The target is a CoA-binding domain-containing protein.

Target sequence: MAFDLHTLRLAGGEAAAQWAMEQENWVIIGIDHEEDHLSLRLVRELQKLGKSVHLVCPRCARDGIKLLGLPVYEFIEDIDEQVDVISLHGDVDQWTLAPHISQRMQWYGDIKVIWPPENLVDDRWVSEMYDYGIAVAYNCRLPI

Starting minibinder sequence: MPSREELRRLAERIFRAFKRTGDPGAPAPYTDEEVAAMLGMSEEDAEAFADLLLDLADDSDLSPEIRAAYRAFVRRLLRRMRNARRYRLSEAAQ

Co-folded model of the target and the binder:
Amino acid sequence: MAFDLHTLRLAGGEAAAQWAMEQENWVIIGIDHEEDHLSLRLVRELQKLGKSVHLVCPRCARDGIKLLGLPVYEFIEDIDEQVDVISLHGDVDQWTLAPHISQRMQWYGDIKVIWPPENLVDDRWVSEMYDYGIAVAYNCRLPI
Amino acid sequence: MPSREELRRLAERIFRAFKRTGDPGAPAPYTDEEVAAMLGMSEEDAEAFADLLLDLADDSDLSPEIRAAYRAFVRRLLRRMRNARRYRLSEAAQ
Repeated sequence: MAFDLHTLRLAGGEAAAQWAMEQENWVIIGIDHEEDHLSLRLVRELQKLGKSVHLVCPRCARDGIKLLGLPVYEFIEDIDEQVDVISLHGDVDQWTLAPHISQRMQWYGDIKVIWPPENLVDDRWVSEMYDYGIAVAYNCRLPI
Repeated sequence: MPSREELRRLAERIFRAFKRTGDPGAPAPYTDEEVAAMLGMSEEDAEAFADLLLDLADDSDLSPEIRAAYRAFVRRLLRRMRNARRYRLSEAAQ
């Protein structure tokens, strides 16, 4: 296992993606409840792979809306259990999310990998995640 | 261990940061020292800190809606403090 973050970064986004697939505790952000069938498939496929899946949607949590029949957290830092991987979907604003990632790392230090949408990579944002100690699975399609 | 004065100053900074955002769900930007202080509190200090945080809402001009949002924010912060401490202690025991 490449647990030297510097070495992992040099190996590229696919190496981070492989490492993410080895992790148990996943968080999904950006699921669109109005297009549930795609979101449901993602969650179910992760659960079939043995992953523990938590959902984050600030609006849904404030309004008491469950997504896919599952509890929904308002923010990443509200999750009481371990968080290993954050998978980003839809139109999630990476820069709006960054302060929450920073707080999660300040309090828990547990995020290992973030998996952004394929082909939506901001090199400055990726660099900032590595500065927090978080690998990025950029330019990789989830194998689901 | 933080003094009562240090707990009060921290509570006041958090309250001011909450008021400044206008969005009770927005994260407060904490320094690393502030997070370390909150993680290091004894149960007694955490209870005193919670009282200080809640007293600030009672002593302010907040609307009932903002006061309720602030109290919800405080509950979430206190839960996070306890959970993160428990998580870190569990990590250290392994």

All structures and binding outcomes here are computed predictions, and none has been measured in an assay.

## Variant 1: R80F

The binder with R80F is predicted to fall far short of the baseline, the best design so far, which here is the starting sequence. Binder Arg80, on helix 4, lies against target Glu77, Trp107 and Tyr108, forms a salt bridge with Asp78 and hydrogen-bonds to Gln103. Phenylalanine can make neither polar interaction, which may be why the complex has no reliable pose.

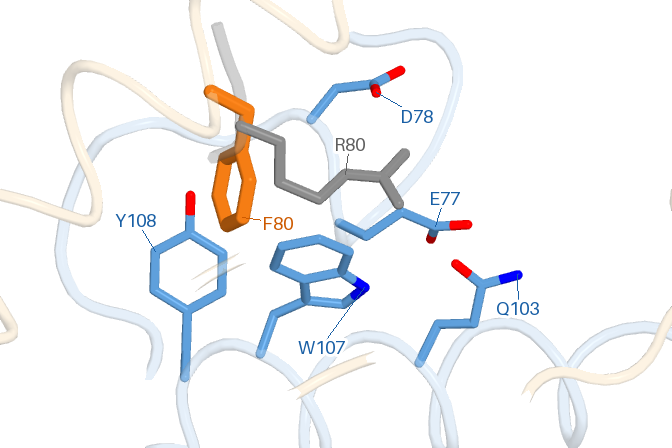
R80F overlaid on the earlier pose, with the old side chain gray, the new one orange, and target Glu77, Asp78, Gln103, Trp107 and Tyr108 blue. Each close-up shows one of several predicted models, with close polar atoms joined by dashes; the text goes by what most predictions agree on, which may be fewer bonds.

## Variant 2: R80G

R80G behaves as a badly compromised binder in the prediction. Glycine only grazes target Trp107 and Tyr108, and binder Ala28 loses its backbone hydrogen bond to target Gln103. Binder Arg76 picks up target Asp78 and Phe75, but apparently cannot make up for the missing side chain.

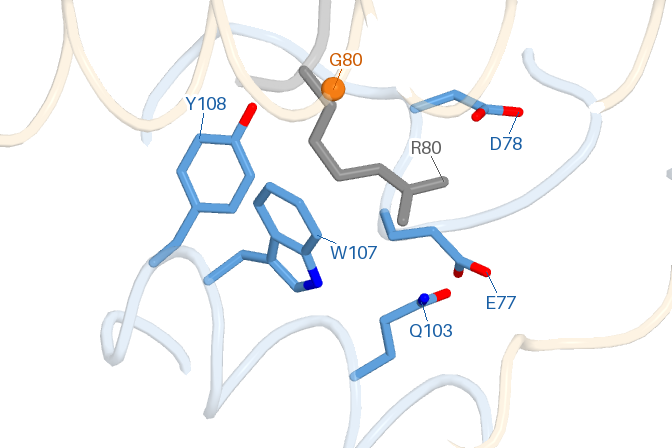
R80G with target Glu77, Asp78, Gln103, Trp107 and Tyr108.

## Variant 3: N83S

N83S matches the baseline in predicted binding. On helix 4, asparagine rests against target Asp80, whereas serine hydrogen-bonds to target Tyr108. The trade looks even, and Asn83 stays.

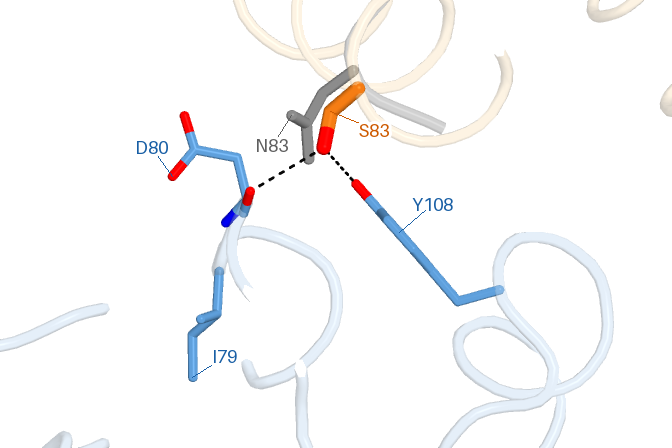
N83S with target Ile79, Asp80 and Tyr108.

## Variant 4: D32H and R86W

With D32H and R86W applied, predicted binding drops sharply. Binder Asp32, on helix 2, had hydrogen-bonded to target Gln106, while Arg86, on helix 4, had no stable contact. Disturbing that bond is a plausible cause, but the variant has no dependable pose and the edits cannot be separated.

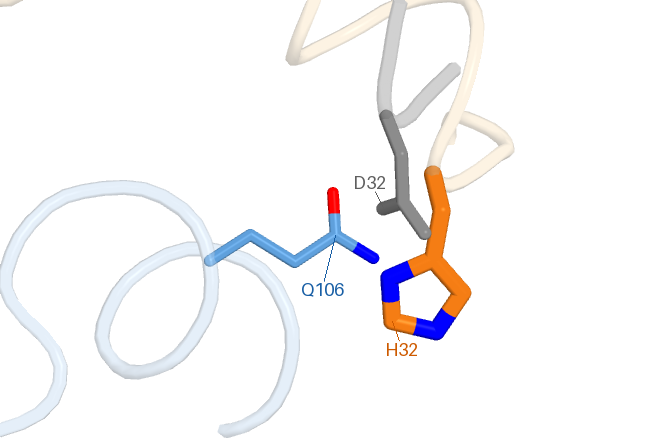
D32H with target Gln106.

## Variant 5: L77Y and R86S

After L77Y and R86S, the binder shows a large loss in predicted affinity. Binder Leu77, on helix 4, had packed against target Trp107, and a bulkier, more polar tyrosine may not fit there. With no trustworthy pose and Arg86 also changed, that remains a guess.

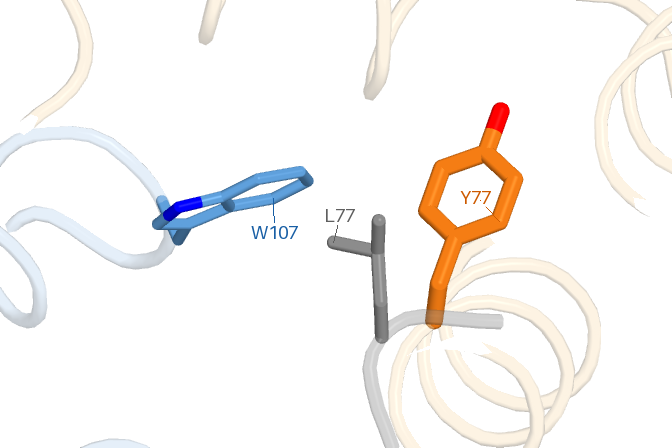
L77Y overlaid on the earlier pose, with target Trp107.

## Variant 6: R76K

Predicted binding under R76K is improved. On helix 4, arginine only brushed target Glu74 and Asp78, whereas lysine forms salt bridges with both. Its compact charged tip may sit more easily between the two carboxylates. Although binder Tyr87 loses contact with target Gln82, this becomes the baseline.

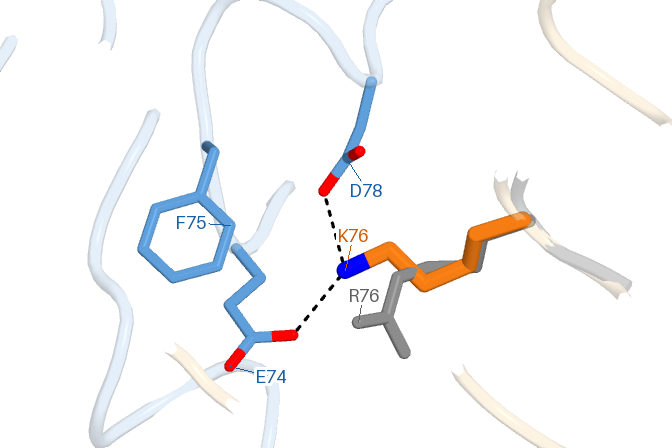
R76K with target Glu74, Phe75 and Asp78.

## Variant 7: Y87F

The binder with Y87F is predicted to outbind the baseline. Tyrosine, late in helix 4, was touching only target Tyr108, and phenylalanine reaches Gln82 and Asp110 as well. Shedding the hydroxyl may let the ring settle closer without having to desolvate a polar group. The edit is carried forward.

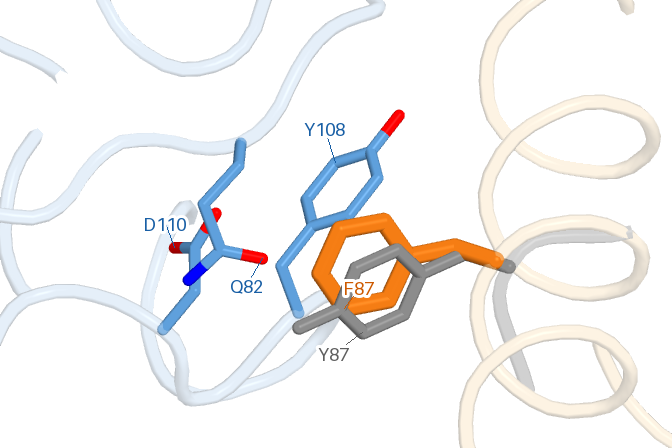
Y87F with target Gln82, Tyr108 and Asp110.

## Variant 8: K76R

K76R behaves as a weaker binder in the model, so Lys76 stays. Here arginine makes the same salt bridges to target Glu74 and Asp78 as lysine. The result agrees with variant 6, but the contacts do not explain it.

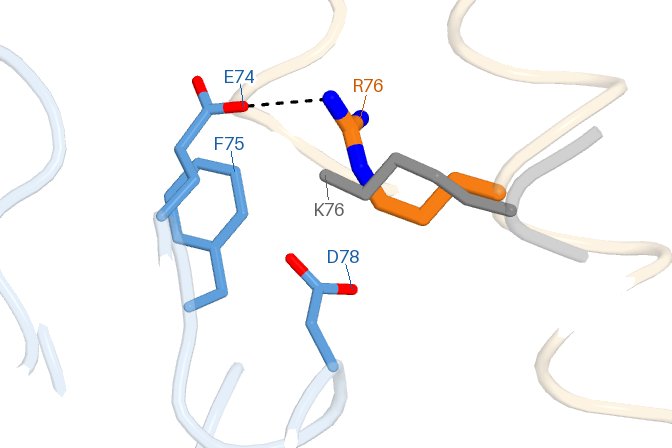
K76R with target Glu74, Phe75 and Asp78.

## Variant 9: T31S

T31S stands level with the baseline in predicted binding and is not adopted. Either residue at this binder loop position only skims target Gln106, so threonine's methyl group seems to contribute little.

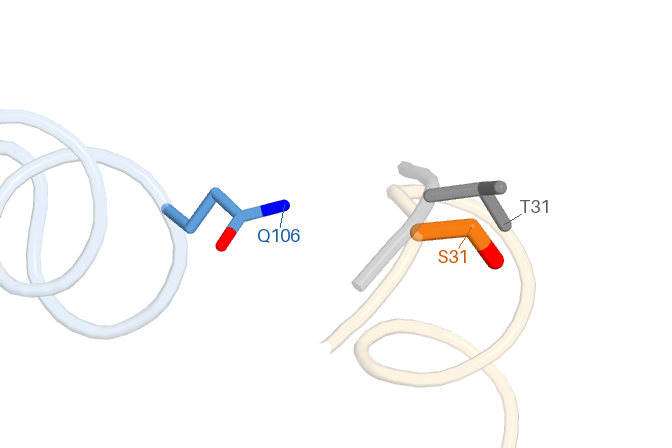
T31S with target Gln106.

## Variant 10: P29E

With P29E applied, predicted binding goes down. Neither residue holds a contact with the target, yet binder Tyr30 comes off target Gln103, and binder Asn83 loses the hydrogen bonds it now makes to target Tyr108 and the Asp80 backbone. Proline probably helps indirectly, by restraining the loop.

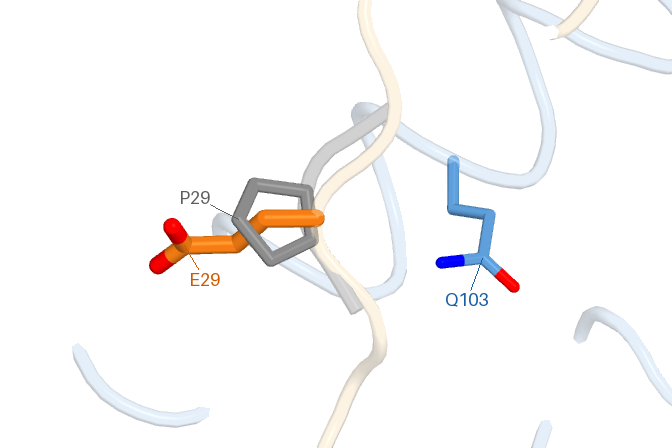
P29E with target Gln103.

## Variant 11: Y30F and K76R

After Y30F and K76R, predicted affinity is far below the baseline. Binder Tyr30, in the loop, had packed against target Gln103 and Trp107 and made a backbone hydrogen bond to Gln106; phenylalanine keeps only Trp107. Binder Arg76 holds no contact, and Arg80 lets go of target Gln103 and Tyr108. K76R alone cost less, which suggests that losing the hydroxyl adds to the damage, at least in this combination.

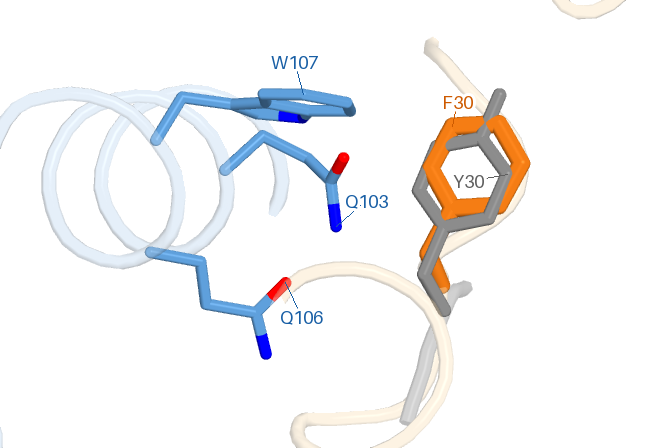
Y30F with target Gln103, Gln106 and Trp107.

## Variant 12: A28V and R79K

Predicted binding under A28V and R79K is improved, and both join the baseline. Binder Val28 keeps the loop's backbone hydrogen bond to target Gln103, and Lys79 keeps helix 4's salt bridge to target Asp80. The gains lie elsewhere: the binder's Gly25 backbone bonds to target His100, and Lys76 packs against target Asp78. The binder may seat more snugly, though neither edit can be credited alone.

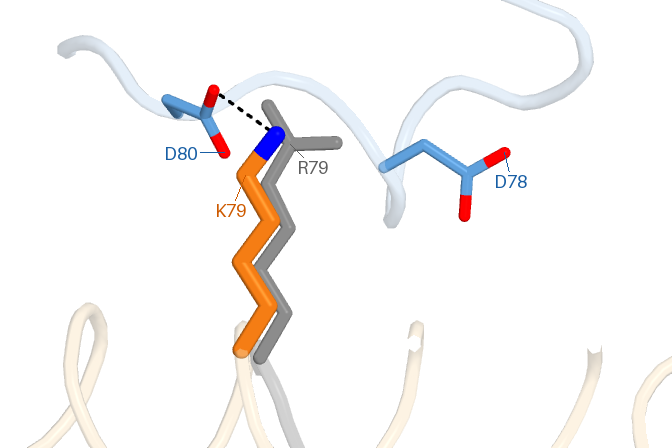
R79K with target Asp78 and Asp80.

## Variant 13: K76L

The binder with K76L is predicted to underperform the baseline by a wide margin. Leucine cannot form salt bridges with target Glu74 and Asp78, and scarcely reaches the latter. Binder Gly25 and Lys79 also lose their bonds, while Arg80 gives up target Tyr108 and pairs with Asp78. The charge at position 76 seems to steady much of the interface.

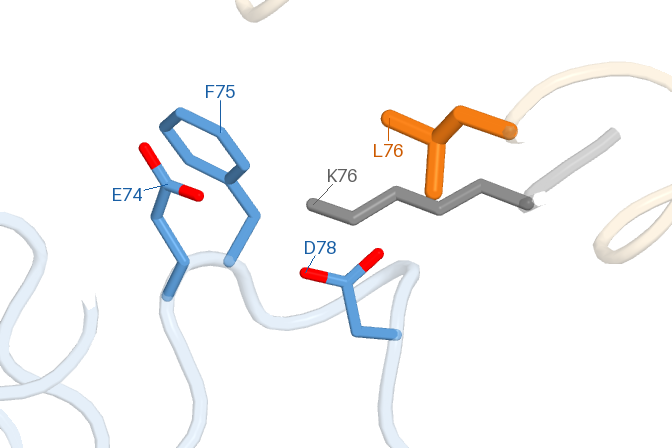
K76L with target Glu74, Phe75 and Asp78.

## Variant 14: R80M and A84S

The variant with R80M and A84S is modelled as a much poorer binder, with no reliable pose. Methionine offers length but lacks arginine's charge and its hydrogen bond to target Gln103. Serine puts a hydroxyl where binder Ala84, on helix 4, met the ring of target Tyr108. Either edit could hurt.

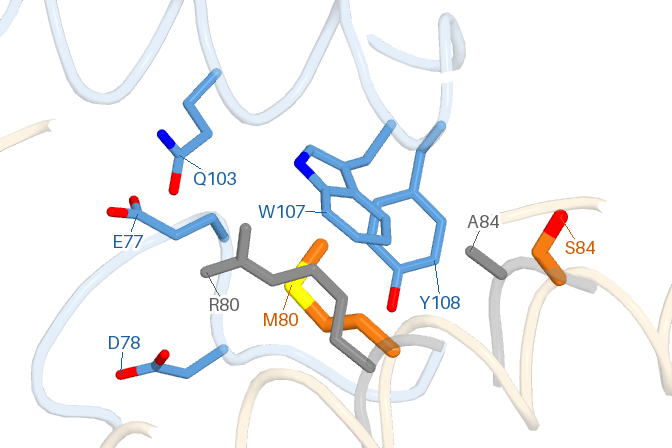
R80M and A84S overlaid on the earlier pose, with target Glu77, Asp78, Gln103, Trp107 and Tyr108.

## Variant 15: R88S

R88S is on a par with the baseline in predicted binding. Binder Arg88, on helix 4, hydrogen-bonds to the backbone of target Trp107, and serine makes no lasting contact. That bond appears dispensable, though with nothing gained Arg88 stays.

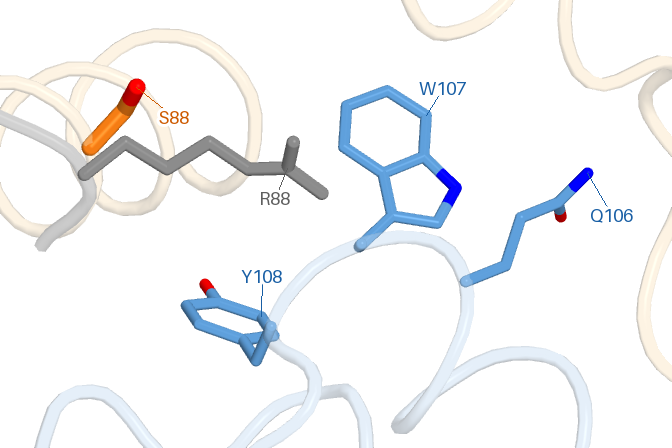
R88S with target Gln106, Trp107 and Tyr108.

## Variant 16: K76H

With K76H applied, predicted binding falls. Histidine, shorter and mostly neutral, replaces the two salt bridges with one hydrogen bond to target Asp78. That remaining polar link may be why it costs less than leucine.

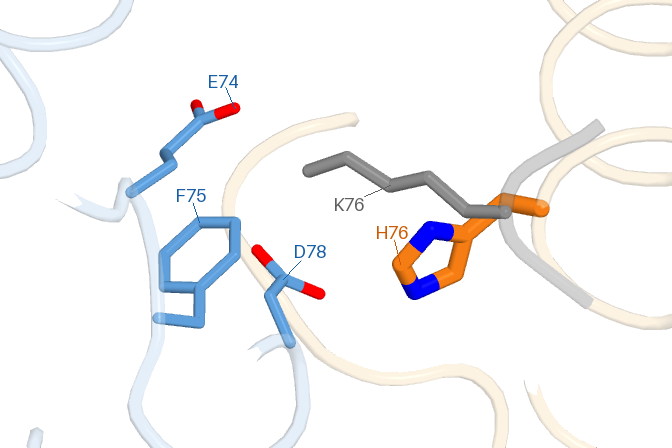
K76H with target Glu74, Phe75 and Asp78.

## Variant 17: Y30F and R80S

After Y30F and R80S, the binder shows a steep loss in predicted affinity, and its placement is uncertain. Both original residues touched target Gln103 and Trp107, and serine is too short to span arginine's contacts. The result fits earlier losses at both positions without apportioning the cost.

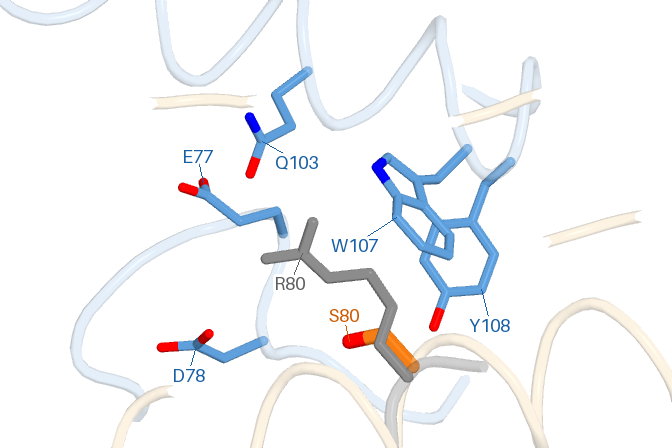
R80S overlaid on the earlier pose, with target Glu77, Asp78, Gln103, Trp107 and Tyr108.

## Variant 18: L77Y and R88F

Predicted binding under L77Y and R88F is severely impaired, with no dependable pose. Both original residues contacted target Trp107. Since Arg88's bond was expendable and L77Y also featured in variant 5, suspicion falls on the tyrosine. It is never tested alone, however, and phenylalanine could bring its own problems.

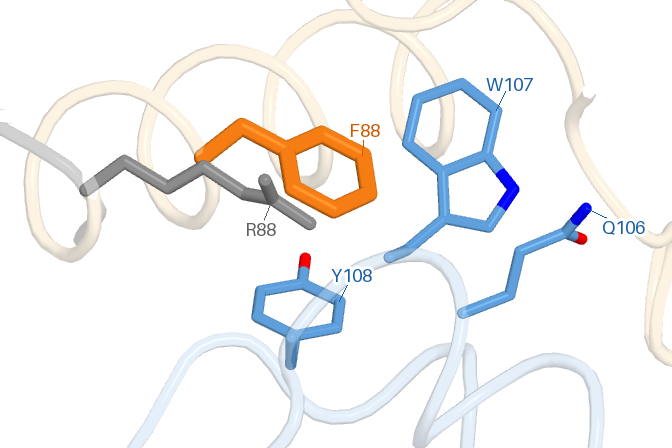
R88F overlaid on the earlier pose, with target Gln106, Trp107 and Tyr108.

## Variant 19: N83S

The binder with N83S is again predicted to match the baseline, so Asn83 stays. Serine keeps the contact with target Asp80 and the hydrogen bond to Tyr108, losing only the bond to the Asp80 backbone. A small polar side chain seems sufficient.

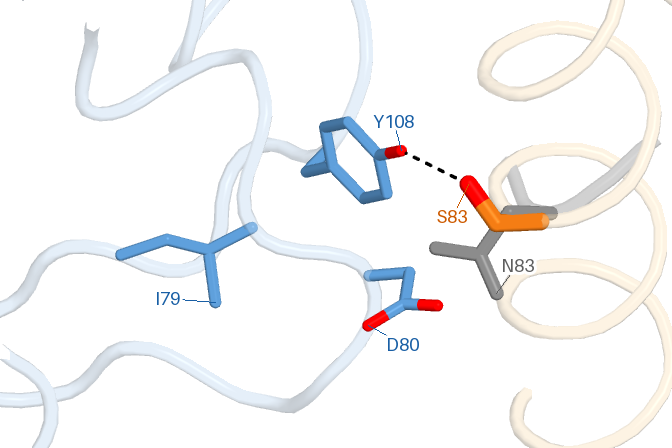
N83S with target Ile79, Asp80 and Tyr108.

## The best design

The best design is variant 12, which carries A28V, R76K, R79K and Y87F. It is predicted to bind far better than the start, through a confidently modelled interface.

Final sequence: MPSREELRRLAERIFRAFKRTGDPGAPVPYTDEEVAAMLGMSEEDAEAFADLLLDLADDSDLSPEIRAAYRAFVRKLLKRMRNARRFRLSEAAQ

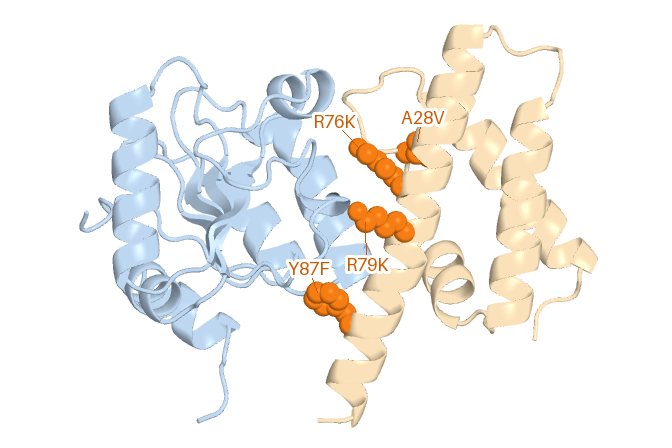
The final complex, with the target pale blue, the binder pale orange and the side chains that differ from the start as orange spheres.

## What this target wants

The predictions favor a largely nonpolar cradle for target Trp107, built from binder Tyr30, Val35, Met38, Leu39, Leu77, Met81 and the stem of Arg80. Beside it, binder Ala84 and Phe87 cover target Tyr108, with phenylalanine preferred to tyrosine at 87.

They also favor positive charge along the target's acidic stretch: binder Lys76 for Glu74 and Asp78, and Lys79 for Asp80. Arginine, histidine and especially leucine do worse at 76. Binder position 80 appears to need arginine's combination of reach and polar tip, since every variant replacing it fares far worse.

The binder loop, probably shaped by Pro29, offers backbone hydrogen bonds to target His100, Gln103 and Gln106, with binder Asp32 adding another bond to Gln106. Binder positions 31, 83 and 88 each tolerate serine. The predictions argue against replacing Lys76, Arg80 or Pro29 and, more tentatively because they appear only in pairs, against Y30F, L77Y, D32H and A84S.